# Editing a minibinder against the Clp protease subunit

The target is the ATP-dependent Clp protease proteolytic subunit.

Target sequence: MNLIPSVVEKSSDGERAYDIYSRLLKDRIIILSGEIDDNLANSIVAQLLYLDSLNHDPINLYINSPGGSITAGMAIYDTMNYIKSKVSTICIGMAASMAAFLLSSGEKGMRFILPNGEVMIHQPLGGAQGQATEIKIAAERILKLKEKLNKILSENTGQSLEKISHDTERDYFLSADEALEYGLIDKILKN

Starting binder: DEDYIILKLALRLIFPADPEKYEEFEEVFDRILEKNKDVRFRIVGFSVGEGVIQFEIGNREYTISVDMSAEEVEALLKEAVEADRRRRRR

Structure prediction before any mutation:
């Protein structure tokens, strides 16, 4: 069951109702939740573009996601780098796979995690069956994606490309403290 | 040979943390296939997530995985080649 609360905001011009996500968006807060697919990515991209059109104050991207499609995730990544607004990333719950990649790609100094957040990094998954030419094309594509994503992750974390390549060959889980030490985030947020 | 190129790519994808191991598998495939050039070898597929490569020797499909040792792969290939030769002698 998916319940979306409504809120009422009063002003000198009267009352206005929002669903909670629309109200948060007004404050430049975007929630990236669930598996990253084309529909989710298009929604996040639209929100980023909309907020950037209003002003260039920081955008706060909260991430609670197991990851998903690399192509969809790259659409979000490219948009984060294309717009003029700086994007702060905040891990709540989990940022795994492509979501961890996005978390680490927030504005330096503005990449955060709540204390019980968990991060997981690993290489691109994939495969192919069929005719030899099709299999070769798929293998070469996966290798190129691996190289591109690992290079960016290396830059984001300050870890060597060799260390990134080694660590991402398997599911590599990090606590908030470990993610900070690794360079995936800049600060653990506490009150 | 295209199938052999694909094998090497797939091995590097499924054994990314251990270059010595994919080199061991490469060496086993090299040795067995060079000694048995009369055998038809074809890549059928691979999966990074499952850590497997699927191929045919003759008209029969075989699978290797990241969990196998080089010795187990060698034994599989030798049996596959032997079985193909037994089928072809008929």
């Amino acid at each position: 069951m998916n319940l979306i609360p409504s809120v009422v905001e009063k002003s000198s011009d009267g009352e206005r109702a929002y669903d909670i996500y629309s109200r948060l968006l007004k404050d430049r807060i975007i929630i990236l939740s669930g598996e990253i697919d084309d529909n989710l990515a298009n929604s996040i991209v639209a929100q980023l573009l909309y907020l950037d059109s209003l002003n260039h104050d920081p955008i706060n991207l909260y991430i609670n996601s197991p990851g998903g499609s690399i192509t969809a995730g790259m659409a979000i990544y490219d948009t984060m780098n294309y717009i003029k607004s700086k994007v702060s990333t905040i891990c709540i719950g989990m940022a795994a796979s492509m979501a961890a990649f996005l978390l680490s790609s927030g504005e330096k100094g503005m990449r955060f995690i709540l204390p019980n957040g968990e991060v997981m990094i690993h290489q691109p998954l994939g495969g192919a069956q069929g005719q030899a030419t099709e299999i070769k094309i798929a293998a070469e594509r996966i290798l190129k994606l691996k190289e591109k994503l690992n290079k960016i992750l290396s830059e984001n974390t300050g870890q060597s490309l060799e260390k990134i390549s080694h660590d991402t060959e398997r599911d590599y889980f990090l606590s908030a403290d470990e993610a900070l030490e690794y360079g995936l985030i800049d600060k653990i947020l506490k009150n | 040979d295209e199938d052999y190129i694909i094998l090497k790519l797939a091995l590097r994808l499924i054994f990314p943390a251990d270059p010595e191991k994919y080199e061991e598998f490469e060496e086993v495939f090299d040795r067995i296939l060079e000694k048995n050039k009369d055998v038809r070898f074809r890549i059928v597929g691979f999966s990074v997530g499952e850590g497997v490569i699927q191929f045919e020797i003759g008209n029969r499909e075989y699978t290797i995985s990241v969990d196998m040792s080089a010795e187990e792969v060698e034994a599989l290939l030798k049996e596959a080649v032997e079985a193909d030769r037994r089928r072809r002698r008929r």

Every structure and outcome here comes from computation rather than measurement.

## Step 1: E2Q, V44P and Q54I

Introducing E2Q, V44P and Q54I is predicted to lower binding. In the binder's first helix, Q2 keeps target A132 and adds T133 and K136. In the second strand, however, I54 loses the hydrogen bond to target Q129. P44 retains a backbone bond to target G130, but neighboring I43 leaves target I135, perhaps because proline distorts the first strand. The starting design remains the running best.

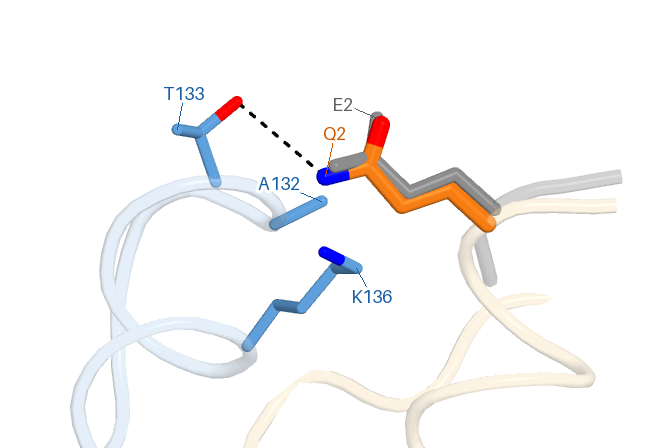
E2Q beside target A132, T133 and K136, with the old side chain gray, the new one orange and target residues blue. These views use one predicted model apiece and draw its polar contacts as dashes; only those that persist from model to model count as bonds in the text.

## Step 2: P16E and G49R

When P16E and G49R are applied, predicted binding weakens sharply. Both are loop edits: P16 rests against target Q123, K146 and E169, while G49 grazes L125 and G126. Glutamate might be repelled by E169, but the edited binder cannot be placed reliably, so the cause is uncertain. Neither edit is kept.

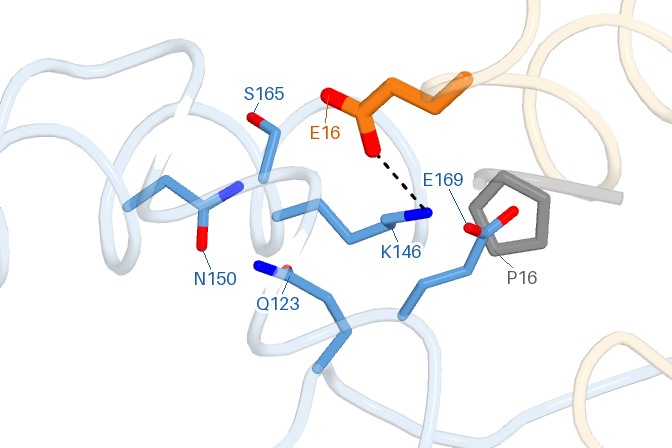
P16E near target Q123, K146 and E169.

## Step 3: L13W and Q54M

With L13W and Q54M installed, the binder is expected to prove far inferior. L13, in the first helix, fits against the nonpolar target residues A139, I142 and L143. Tryptophan may fit that patch poorly, and methionine lacks the amide with which Q54 bonds to target Q129. No dependable bound structure separates these possibilities, and both edits are dropped.

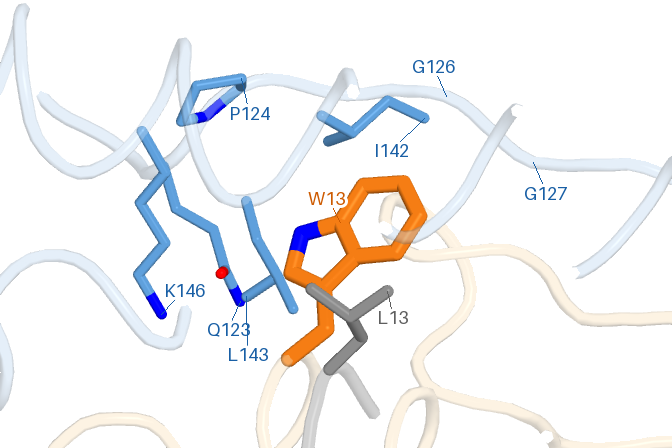
L13W among target Q123, I142, L143 and K146.

## Step 4: E2D, L13F and G49D

The binder with E2D, L13F and G49D is predicted to bind far less avidly than the running best. The edits shorten the side chain facing target A132, put a rigid ring at the I142 patch and add charge near L125. A shape mismatch at binder position 13 is plausible, but the new contacts are unresolved. The starting design stays.

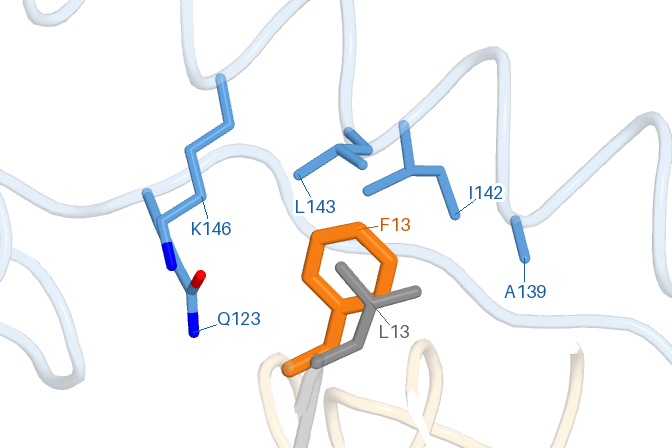
L13F facing target A139, I142 and L143.

## Step 5: I6V and F15L

Introducing I6V and F15L into the first helix raises predicted binding. The smaller V6 meets target A132, I135 and K136 just as I6 does, and position 15 has no lasting target contact before or after. The gains lie elsewhere: binder E2, R12 and I43 now lean on target T133, L143 and A132, respectively. Smaller side chains may let the binder settle more closely. Both edits enter the running best.

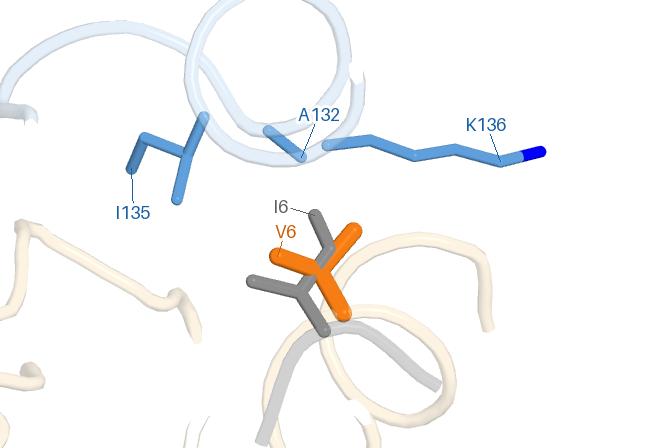
I6V beside target A132, I135 and K136.

## Step 6: V6S, L13M and A17K

When V6S, L13M and A17K are applied, binding is expected to weaken greatly. Serine brings a polar group to target I135, flexible methionine replaces branched leucine at the I142 patch, and lysine enlarges a loop residue that touches target H166 and E169. Any of these could hurt, and the modelled complex is too uncertain to say which. None is retained.

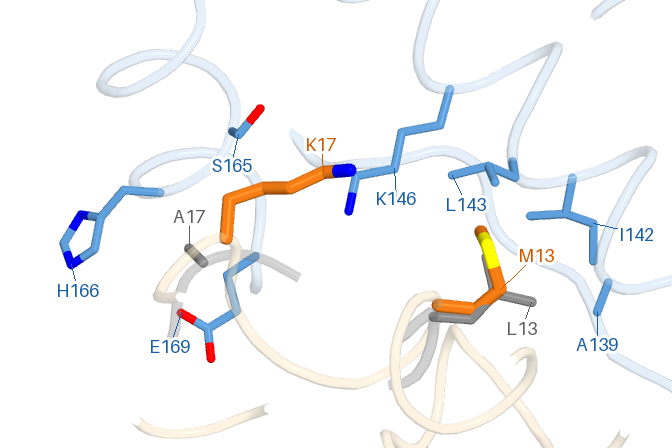
L13M and A17K with target I142, L143, H166 and E169.

## Step 7: E2S and F46Y

With E2S and F46Y installed, the design is computed to be a much poorer binder. E2 hydrogen-bonds to target T133, while F46, on the first strand, nestles among target G127, A128, I135, A139 and I142. That largely nonpolar pocket may have little room for a hydroxyl, although no trustworthy placement emerges to show this. The running best is unchanged.

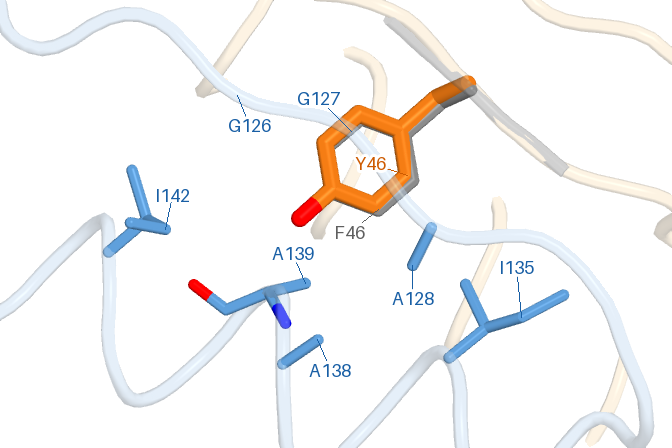
F46Y among target A128, I135, A139 and I142.

## Step 8: P16S and V44A

The binder with P16S and V44A is expected to bind more avidly than the running best. Where proline only lies against target K146 and E169, the S16 hydroxyl hydrogen-bonds to K146. A44 preserves the backbone bond to target G130, and binder F46 now also reaches target A138. These gains may outweigh the packing lost by binder E2, R12 and A17. Both edits carry forward, though neither can be credited alone.

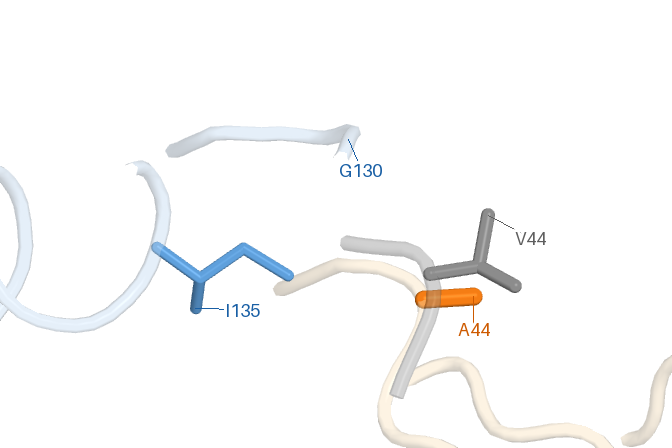
V44A near target G130 and I135.

## Step 9: E2D, F46Y and E50D

Introducing E2D, F46Y and E50D is predicted to lower binding greatly. Y46 keeps the backbone bond to target A128 and adds a hydrogen bond to the A139 backbone, but loses A138 and I142. The new bond seems a poor trade for nonpolar contact. The shorter D2 also lets go of target A132 and T133, while loop position 50 remains unengaged. All three edits are discarded.

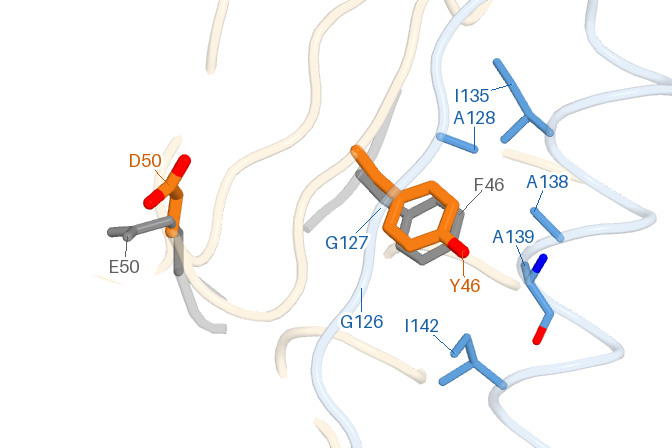
F46Y and E50D with target A128, A138, A139 and I142.

## Step 10: V48K and E50A

When V48K and E50A are applied, modelled binding weakens. In the binder loop, K48 keeps the backbone bond to target G126 and gains a hydrogen bond to Q123 and a salt bridge to E169. Yet it gives up valine's contacts with target L125 and I142, suggesting that covering these nonpolar residues matters more. Position 50 again makes no consistent contact. The pair is set aside.

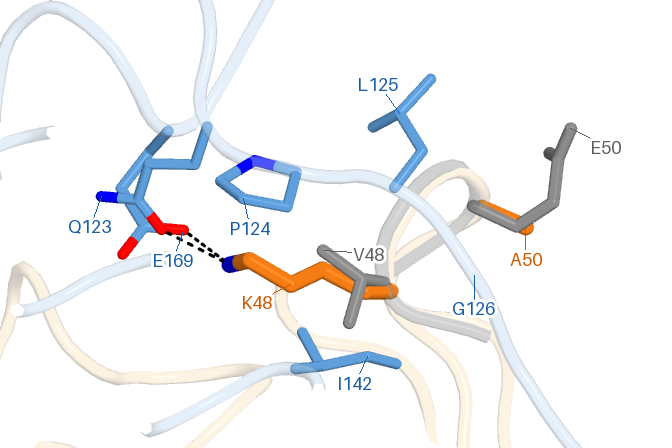
V48K and E50A with target Q123, L125, I142 and E169.

## Step 11: D3E, A44R and F46N

With D3E, A44R and F46N installed, the binder is predicted to be far inferior. Position 3 still only brushes target A132, and the backbone bonds to target G130 and A128 survive. Small, polar N46, however, loses all the packing of the phenylalanine ring. The emptied pocket is the likeliest cause, though the edits are not tested separately. None carries forward.

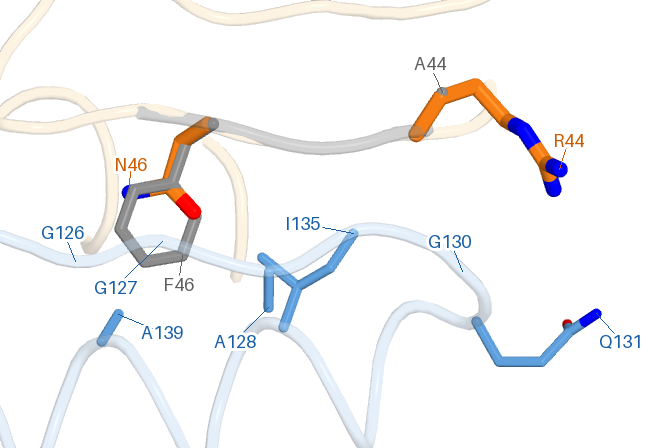
F46N and A44R beside target A128, G130, I135 and A139.

## Step 12: I43Q and A44S

The binder with I43Q and A44S is expected to bind less avidly than the running best. Both edits make the first strand more polar. Q43 still touches target I135 but loses A132, while S44 simply keeps the backbone bond to G130. This nonpolar face of the target helix probably suits isoleucine better. The running best stands.

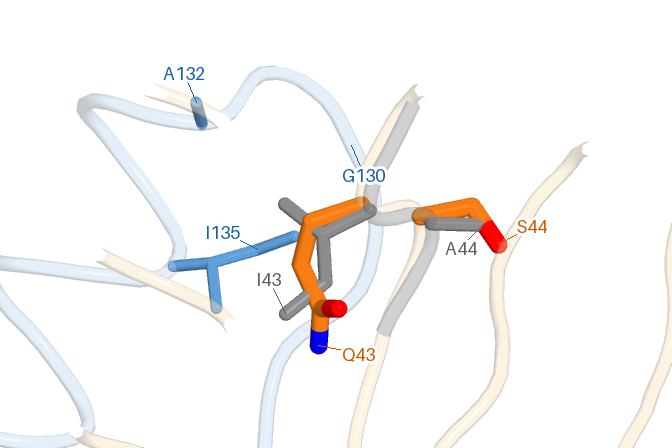
I43Q and A44S near target G130, A132 and I135.

## Step 13: L13Y, S16G and A44E

Introducing L13Y, S16G and A44E sharply lowers predicted binding. Y13 retains target I142 and L143, reaches K146 and hydrogen-bonds to the P124 backbone, but leaves A139. G16 forfeits the bond to target K146, and binder F46 loses target A138. E44 maintains its backbone pairing. Altered packing and the missing serine hydroxyl may both contribute, and the edits are dropped.

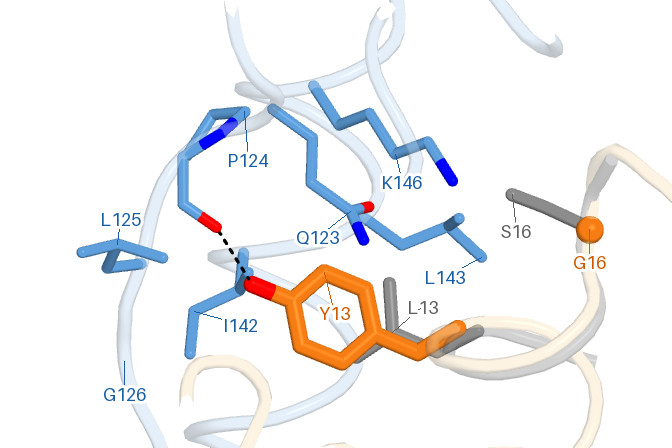
L13Y and S16G with target P124, I142, L143 and K146.

## Step 14: L9K and R42H

When L9K and R42H are applied, binding is expected to weaken. In the first helix, L9 lies across target K136, A139 and E140, whereas K9 holds only E140, now with a salt bridge. On the first strand, H42 loses arginine's hydrogen bond to the target G130 backbone. The charge pair apparently cannot repay these losses. Neither edit is kept.

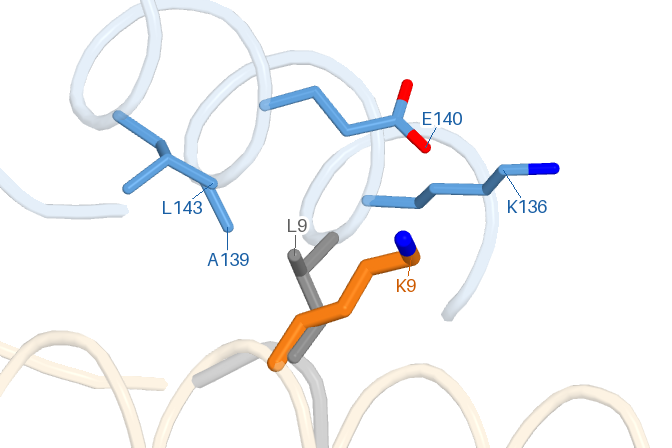
L9K facing target K136, A139 and E140.

## Step 15: E2F, A17G and G49E

With E2F, A17G and G49E installed, the binder is predicted to prove superior. F2 trades a hydrogen bond to target T133 for broader contact across A132, T133 and K136. E49 settles against target L125 and G126, which glycine only skims, and hydrogen-bonds to the G126 backbone. G17 retains only a faint contact with target E169. Wider coverage at positions 2 and 49 plausibly explains the gain, and all three edits are kept.

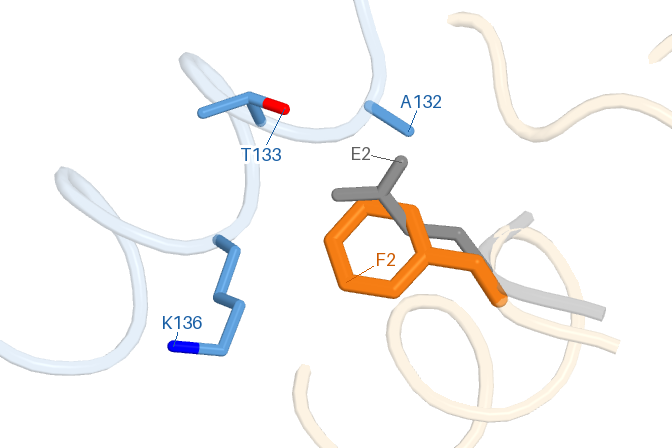
E2F beside target A132, T133 and K136.

## The resulting design

The overall best carries E2F, I6V, F15L, P16S, A17G, V44A and G49E. It is predicted to bind far better than the start, and its interface is modelled with confidence.

Final binder: DFDYIVLKLALRLILSGDPEKYEEFEEVFDRILEKNKDVRFRIAGFSVEEGVIQFEIGNREYTISVDMSAEEVEALLKEAVEADRRRRRR

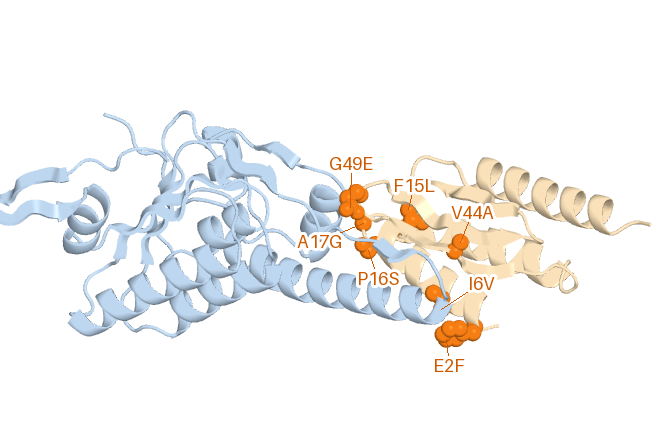
The whole final complex, with the target pale blue, the binder pale orange and side chains that differ from the start as orange spheres.

## What this target wants from a binder

The predictions favor backbone pairing alongside a closely fitted nonpolar surface. Because every step combines edits, preferences at single positions are inferences.

Binder positions 44, 46 and 48 pair with the backbone of target G130, A128 and G126. Alanine suffices at 44, phenylalanine at 46 fills the pocket by target I135, A138, A139 and I142, and valine at 48 covers L125 and I142. Binder V6, L9, L13 and I43 supply aliphatic contacts along the target helix.

Around this core, the favored design has an aromatic ring at position 2, serine at 16 bonding to target K146, and glutamate at 49 bonding to G126. Binder R12 forms a salt bridge with target E147, and binder Q54 hydrogen-bonds to target Q129.

The predictions argue against aromatics or methionine at binder position 13, tyrosine or asparagine at 46, and polar replacements at 6, 9, 43 and 48. At these core positions, designs that gain a hydrogen bond or salt bridge at the cost of nonpolar packing consistently have weaker predicted binding.